The binder, a nanobody, covered a largely helical, hydrophobic surface and the adjoining C-terminal tail of a DNA-binding domain-containing protein from Stappiaceae.

Target sequence: MESTRTPTEQSRLSPSSDHFTAYDAAHFSTYMQLLTFASDHASIDEMAQAVFGIDPATDPAHARQMVEAHLKRANWLLASGYKELFREAV

Starting nanobody: EVQLQESGGGLVQAGGSLRLSCAASGRTSDLLIMGWFRQAPGKEREFVAEIDLSDGSTYYADSVKGRFTISRDNAKNTVYLQMNSLKPEDTAVYYCAALDRFNGFTLYWGQGTQVTVSS

Predicted complex (target, then binder):
């Protein structure tokens, strides 16, 4: 089930936060799947279908937006967010 | 696979000091972070301190800032927690933990070492 949280809660539960959030913890496997597909050179359309179940022919803007936002978040995790991942390991 | 072995726990008077050690062995070349957590009786495990193995930066829980110092041995995958000005509230089992990037950010835990601070 996808969340449409407000910007205030998104600072803690969304891909755009500068900090590791509860949303990130709940979607960690999603991030790892996206990174695997990207390393295998999958298209954005393939990732949207395989990871989010979004038909890119029916809703191409939504498909692209979902993949790009979550992939950007996954790359942030690889670059720097892992530090906060460790702190939240309880 | 990575194994973590803690040492250095014990009984100490309030105001005293202890130094904990954690030796990592196995496939350690991809470890990103090592650090310490603790769990007091009847409480949830809580973060204490971390050191980033790539850049040496450190981070501490507010409750231990200024009293505890995390450091590492450059020649070995061993980290230390110097605990000064110990308080009874620091009584807990202290766990070493390590984060491994290569295996999908796998988190490894040691078995824990008891620290008891008496008044």
């Amino acid at each position: 089930m996808e969340s449409t949280r407000t910007p205030t809660e998104q600072s803690r539960l969304s891909p755009s936060s500068d900090h590791f959030t509860a949303y990130d913890a709940a979607h960690f496997s999603t991030y790892m799947q996206l990174l695997t597909f990207a390393s295998d050179h999958a298209s954005i359309d393939e990732m949207a279908q395989a990871v989010f179940g979004i038909d890119p022919a029916t809703d191409p803007a939504h498909a692209r937006q979902m993949v790009e936002a979550h992939l950007k978040r996954a790359n942030w995790l690889l670059a720097s967010g892992y530090k906060e991942l460790f702190r939240e390991a309880v | 696979e990575v194994q973590l072995q803690e040492s250095g726990g014990g009984l100490v008077q309030a105001g005293g000091s202890l130094r904990l050690s954690c030796a990592a062995s196995g496939r350690t070349s991809d470890l990103l972070i090592m650090g310490w957590f603790r769990q007091a009786p009847g409480k949830e495990r809580e973060f204490v301190a971390e050191i980033d193995l790539s850049d040496g930066s450190t981070y501490y829980a507010d409750s231990v800032k200024g009293r505890f110092t995390i450091s590492r041995d450059n020649a070995k995958n061993t980290v230390y927690l110097q605990m000064n000005s110990l308080k009874p509230e620091d009584t807990a089992v202290y766990y070493c933990a390590a984060l491994d990037r290569f295996n999908g950010f796998t988190l490894y835990w040691g078995q824990g070492t008891q620290v008891t601070v008496s008044s």

Residues are numbered sequentially along each chain, not by an antibody scheme. At the start, the nanobody's CDR3 lay against target Phe28, Met32, Leu77, Leu78 and Leu85, and shared Tyr82 and Phe86 with CDR1. Acidic CDR2 residues paired with target Lys83 and Arg87, while the framework covered the tail.

All structures and binding outcomes here were computed by a prediction model, and none was measured at the bench. Each variant was built on the best design so far, called the reference, and its mutations were kept only if it improved on that design.

## Variant 1

The combination of p.Leu32Gly and p.Phe105Val was predicted to weaken binding. Binder Leu32 had rested on target Tyr82, and binder Phe105 on target Phe28, Met32, Leu77, Leu78 and Tyr82. The variant could not be placed reliably. Both mutations removed hydrophobic bulk, a plausible cause, though their effects could not be separated.

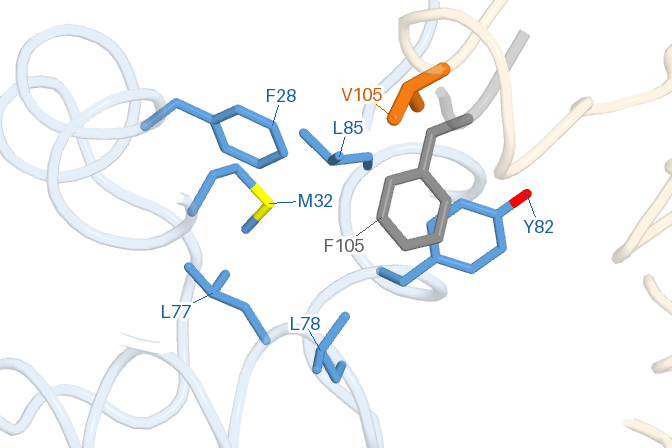
The p.Phe105Val site, with the old side chain gray, the new one orange, and target residues including Phe28, Met32 and Tyr82 blue. Each close-up shows one of several predicted models, with close polar atoms joined by dashes; the discussion ignores those that don't recur across predictions.

## Variant 2

The binder bearing p.Gly35Thr, p.Ser54Ala, p.Ser57Asn and p.Phe105Tyr underperformed the reference in the prediction. The first three positions had only grazed the target, whereas binder Phe105 sat in a hydrophobic patch. Burying a tyrosine hydroxyl there may have been costly, but no dependable pose emerged to support that idea.

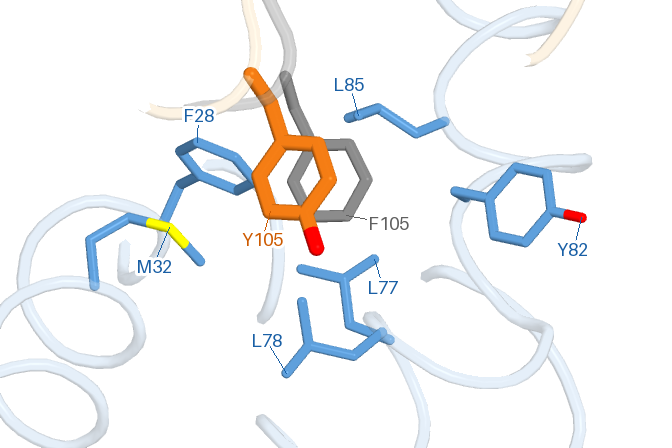
The p.Phe105Tyr mutation overlaid on the reference pose, near target Phe28, Met32, Leu77 and Leu78.

## Variant 3

Set against the reference, the variant with p.Glu50Gly and p.Leu107Lys was indistinguishable in predicted binding. Binder position 50 lost its salt bridge to target Arg87. Binder Lys107 kept leucine's contact with target Phe86, gave up Ala89, and hydrogen-bonded to the backbone of Phe86, Glu88 and Val90. The gains may have offset the losses.

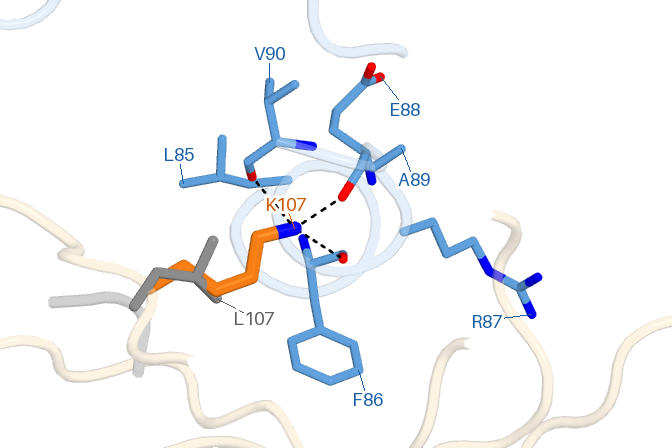
The p.Leu107Lys site beside target Phe86, Glu88 and Val90.

## Variant 4

The computed reading of p.Glu50Leu with p.Gly104Thr was a probable loss in affinity. Binder Glu50 had paired with target Arg87, and binder Gly104 had skimmed target Phe28. No trustworthy complex was obtained. Leucine cannot form the salt bridge, but variant 3 had tolerated its loss, so that alone was an incomplete explanation.

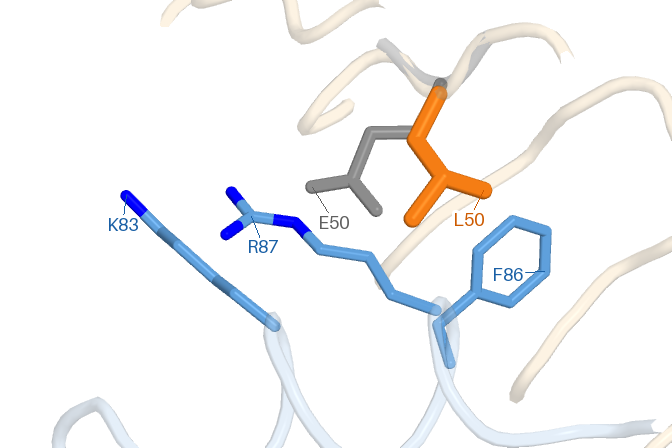
The p.Glu50Leu mutation overlaid on the reference pose, near target Lys83, Phe86 and Arg87.

## Variant 5

The p.Ile33Val mutation was expected to leave binding about unchanged. One carbon smaller, binder Val33 still met target Tyr82 and Phe86 but no longer reached Lys83, suggesting that this last contact contributed little.

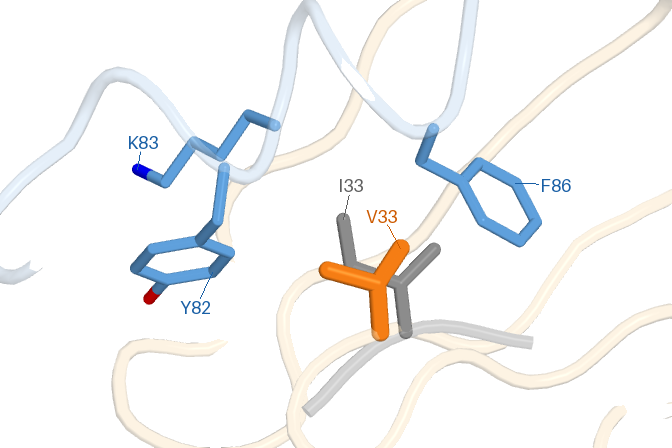
The p.Ile33Val site with target Tyr82, Lys83 and Phe86.

## Variant 6

The binder bearing p.Leu99Met outperformed the reference in the model and took its place. In CDR3, Met99 touched the same target residues as leucine had: Tyr82, Leu85 and Phe86. Binder Ile33 meanwhile lost contact with target Tyr82. The contacts did not explain the gain, although a flexible, unbranched methionine may have fitted better among these side chains.

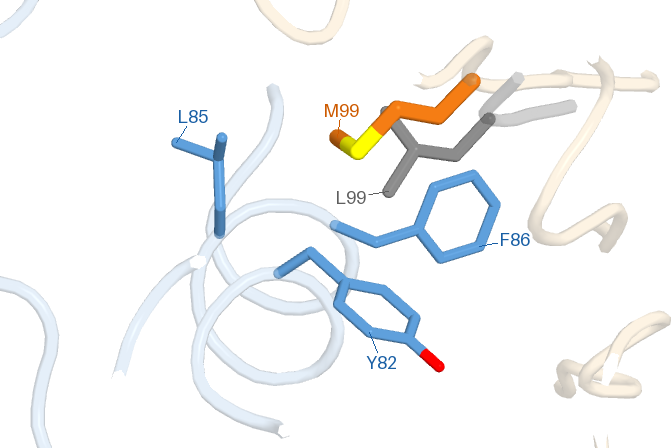
The p.Leu99Met site against target Tyr82, Leu85 and Phe86.

## Variant 7

Compared with the new reference, the variant with p.Ile33Val and p.Phe102Leu showed much the same predicted binding. Binder position 33 kept target Phe86 and exchanged Lys83 for Tyr82. Binder position 102, in CDR3, made no lasting target contact with either side chain, consistent with the neutral result.

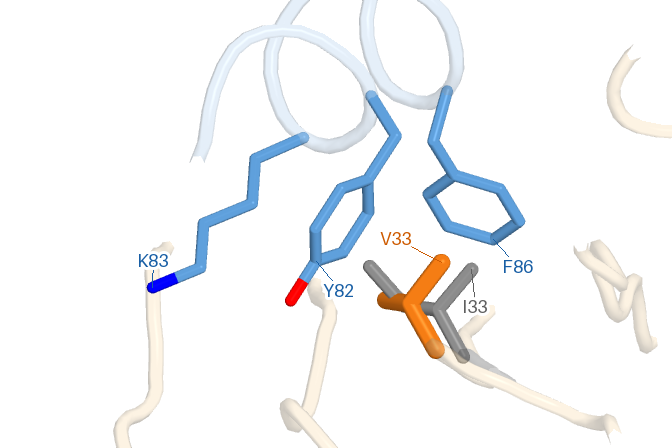
The p.Ile33Val mutation beside target Tyr82, Lys83 and Phe86.

## Variant 8

For p.Ala98Ser with p.Leu107Val, the model suggested no real difference in affinity. Binder position 98 remained at the fringe of target Phe86, and binder Val107 preserved leucine's contacts with target Phe86 and Ala89. The salt bridge from binder Asp55 to target Lys83 disappeared without evident cost.

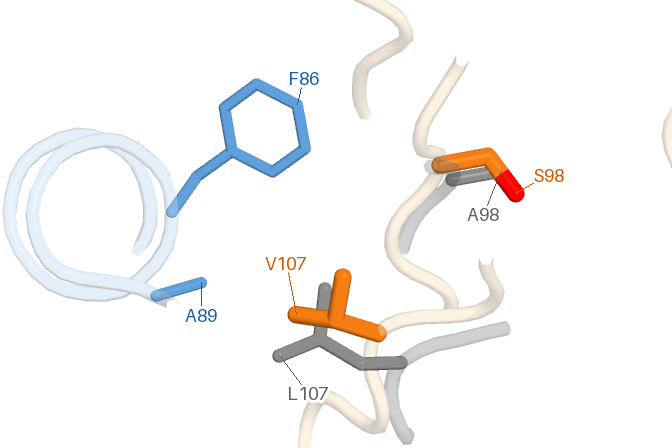
The p.Leu107Val and p.Ala98Ser sites with target Phe86 and Ala89.

## Variant 9

Together, p.Ile33Phe and p.Ala98Ile were predicted to weaken binding greatly. Binder Ile33 had lain against target Lys83 and Phe86, with binder Ala98 just reaching the same ring. Enlarging both may have crowded that ring or disturbed the nanobody's own packing, but the model settled on no convincing arrangement.

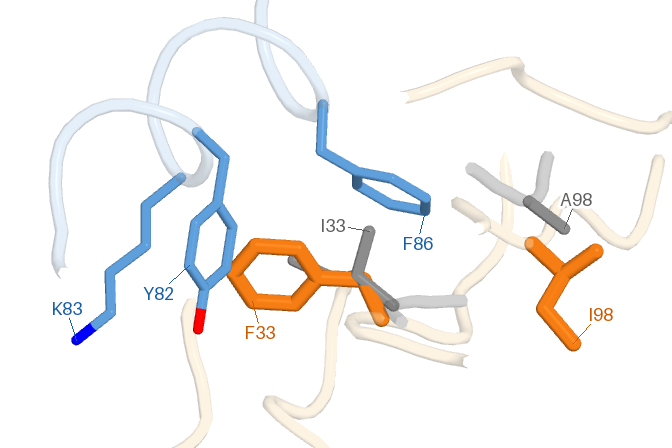
The p.Ile33Phe and p.Ala98Ile sites with target Tyr82, Lys83 and Phe86.

## Variant 10

The binder bearing p.Leu107Arg performed like the reference in the prediction. Arginine retained the contact with target Phe86, lost Ala89, and donated hydrogen bonds to the backbone of Phe86 and Glu88. Elsewhere, binder Glu44 reached the target's tail, while binder Asp55 lost its salt bridge to target Lys83. Exposed hydrogen bonds compete with water, which may explain why they brought no net gain.

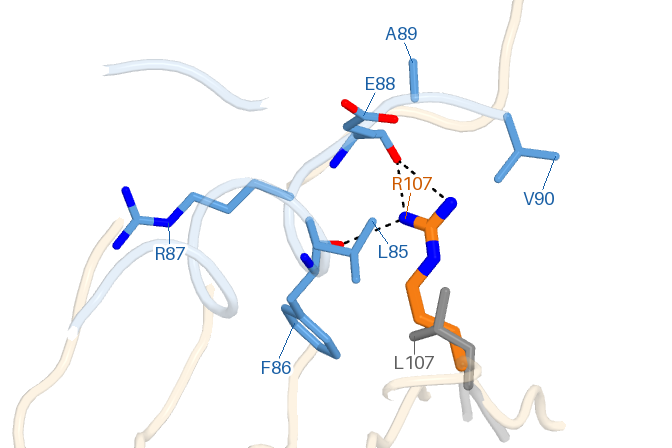
The p.Leu107Arg site beside target Phe86, Glu88 and Ala89.

## Variant 11

Against the reference, the variant with p.Leu32Lys, p.Gly35Leu, p.Ala98Met and p.Met99Ile was far inferior in computed binding. Binder Leu32 and Met99 had both contacted target Tyr82, while binder Gly35 and Ala98 bordered target Phe86. With no reliable pose, the added charge, the extra bulk and the branching at position 99 all remained possible causes.

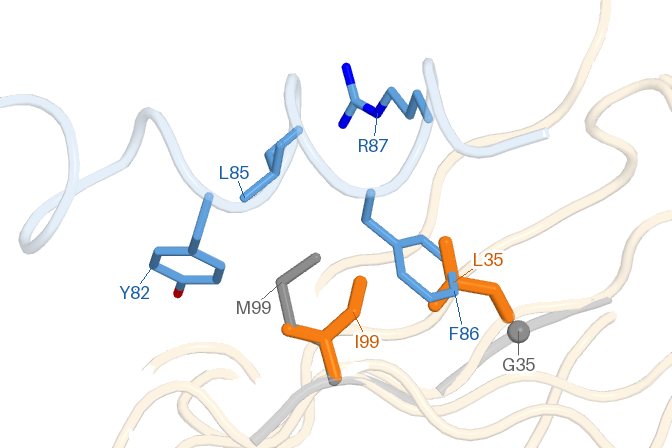
The p.Met99Ile and p.Gly35Leu mutations overlaid on the reference pose, near target Tyr82, Leu85 and Phe86.

## Variant 12

The prediction for p.Ser29Phe, p.Tyr59Asp, p.Gly104Ile and p.Leu107Arg was a large gain in affinity, and all four joined Met99 in the reference. Where binder Gly104 had only brushed the surface, Ile104 nestled against target Phe20, Phe28 and Leu85. Binder Asp59 turned tyrosine's packing against target Arg87 into a salt bridge. Binder Arg107 hydrogen-bonded to the backbone of target Phe86 and Glu88, while position 29 still had no persistent contact.

The pose also shifted: binder Arg45 gained a backbone hydrogen bond with target Val90, and binder Leu32 left target Tyr82. New hydrophobic burial and charge pairing were plausible contributors, but no single mutation could be credited. Only p.Leu107Arg had been tried alone, and it had been neutral.

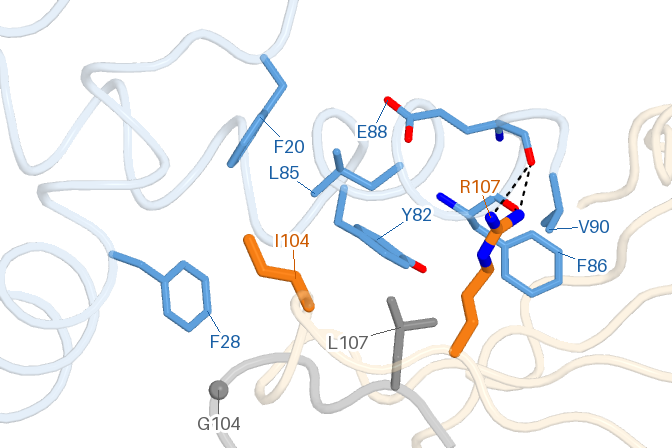
The p.Leu107Arg and p.Gly104Ile sites with target Phe20, Phe28, Leu85, Phe86 and Glu88.

## Variant 13

The set p.Ile33Met, p.Met34Phe, p.Ser57Asp and p.Ala98Leu was expected to weaken binding sharply. Binder Ile33 had contacted target Tyr82, Lys83 and Phe86, with binder Met34 and Ala98 at the edge of that last ring. Binder Ser57 had hydrogen-bonded to target Lys83. The variant's placement was uncertain, but as in variants 9 and 11, crowding near target Phe86 was a possibility.

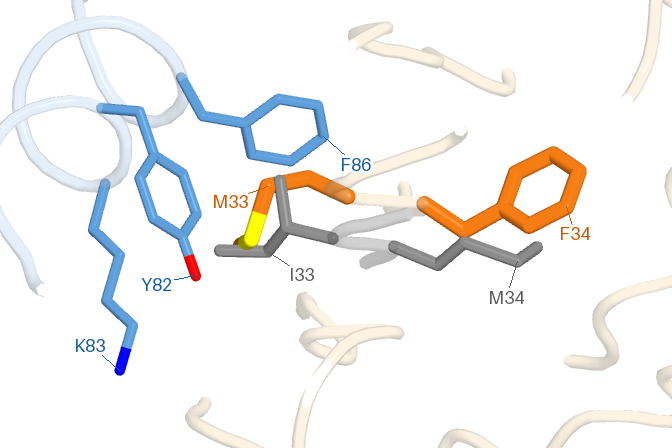
The p.Ile33Met and p.Met34Phe sites with target Tyr82, Lys83 and Phe86.

## Variant 14

The binder bearing p.Ala97Tyr and p.Arg107Glu fell far below the reference in the model. Both original residues had touched target Phe86, and no credible pose remained. Tyrosine may have been too large for alanine's space. Glutamate could not donate arginine's hydrogen bonds and may have been repelled by target Glu88.

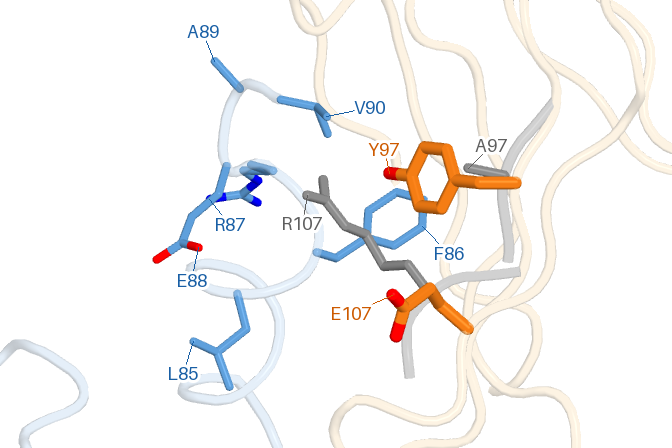
The p.Arg107Glu and p.Ala97Tyr mutations overlaid on the reference pose, near target Phe86 and Glu88.

## Variant 15

Beside the reference, the variant with p.Glu50Lys, p.Asp59Asn, p.Arg101Lys and p.Arg107Pro was far inferior in predicted binding. It removed both acidic partners of target Arg87 and put a positive charge in place of one. It also replaced binder Arg101 and Arg107, which had hydrogen-bonded to the target backbone at Leu78 and at Phe86 and Glu88, respectively. Charge repulsion was a reasonable suspect, though the complex was too uncertain to tell.

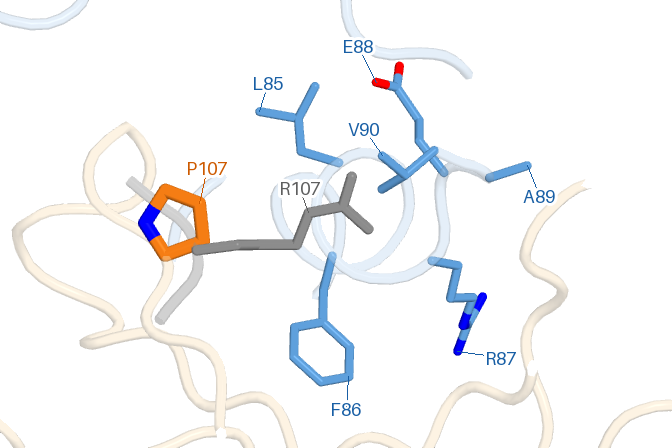
The p.Arg107Pro mutation overlaid on the reference pose, near target Phe86, Arg87 and Glu88.

## Variant 16

The modelled verdict on p.Ile33Val with p.Asp52Ser was a probable gain in affinity, and both entered the reference. Binder Val33 kept target Tyr82 and Phe86 but released Lys83. Binder Ser52 gave up aspartate's salt bridge to target Lys83 and its hydrogen bond to Tyr82. Binder Leu32 and Met99 gained packing against target Tyr82, while binder Arg101 lost it.

Since p.Ile33Val had been neutral in earlier backgrounds, the gain may have come from serine or from the pairing. Smaller side chains perhaps let hydrophobic neighbours close around the tyrosine.

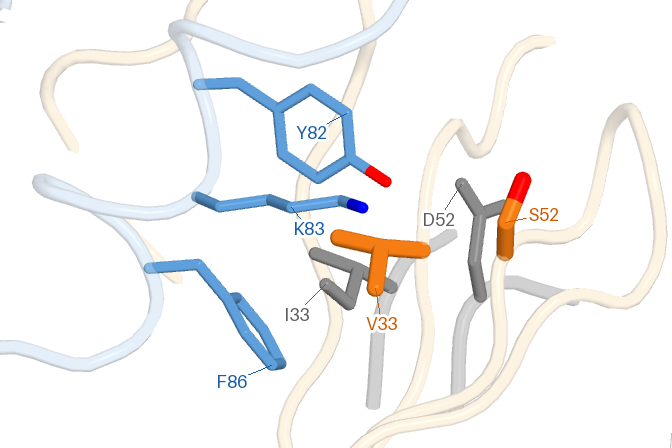
The p.Ile33Val and p.Asp52Ser sites with target Tyr82, Lys83 and Phe86.

## Variant 17

The p.Leu32Tyr mutation was predicted to weaken binding severely. In CDR1, Tyr32 contacted target Leu78 and Tyr82 just as leucine had, but binder Met99 lost its hold on target Tyr82. This small change hardly explained so large a drop, though the rigid ring may have disturbed the local fit.

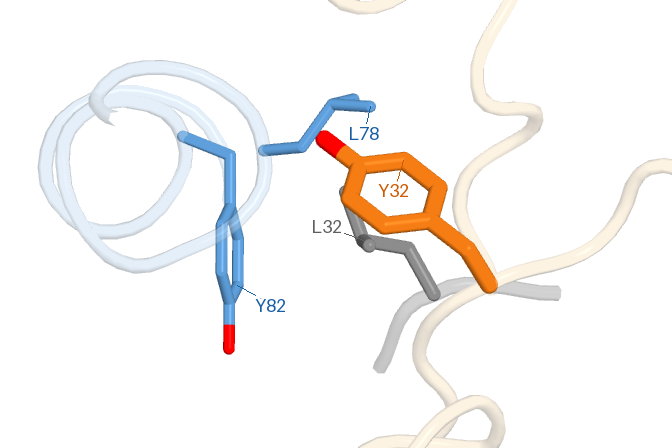
The p.Leu32Tyr site against target Leu78 and Tyr82.

## Overall design and target preferences

The best design was variant 16, carrying p.Ser29Phe, p.Ile33Val, p.Asp52Ser, p.Tyr59Asp, p.Leu99Met, p.Gly104Ile and p.Leu107Arg. It was predicted to bind far better than the starting nanobody, with moderate confidence in the interface.

Final sequence: EVQLQESGGGLVQAGGSLRLSCAASGRTFDLLVMGWFRQAPGKEREFVAEISLSDGSTDYADSVKGRFTISRDNAKNTVYLQMNSLKPEDTAVYYCAAMDRFNIFTRYWGQGTQVTVSS

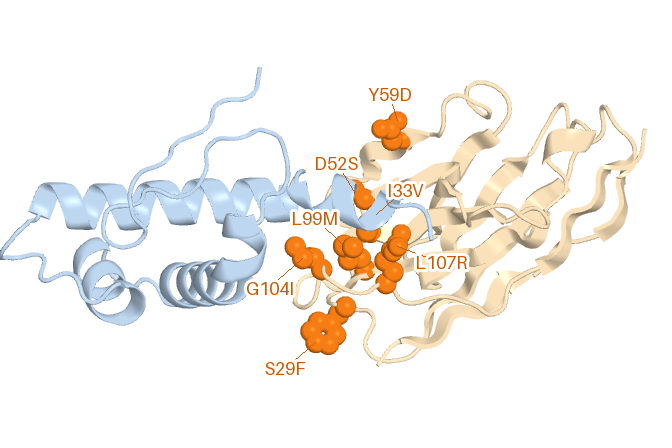
The whole final complex, with the target pale blue, the binder pale orange and side chains that differ from the start as orange spheres.

The predictions favored aliphatic side chains of moderate size around target Tyr82, Leu85 and Phe86: leucine at binder position 32, valine or isoleucine at 33, and methionine at 99, the only gain traced to a single mutation. Hydrophobic binder Ile104 and Phe105 covered the patch around target Phe20 and Phe28.

Among polar contacts, the favored design offered target Arg87 two acids, binder Glu50 and Asp59, whereas salt bridges to target Lys83 appeared dispensable and serine served at binder position 52. Binder Arg107 held the target backbone near the tail, although leucine, valine and lysine had been tolerated there in earlier backgrounds.

The predictions argued most directly against tyrosine at binder position 32. On evidence from combined mutations only, they also disfavored extra bulk at binder positions 33 to 35, 97 and 98, valine or tyrosine at 105, leucine or lysine at 50, and glutamate or proline at 107.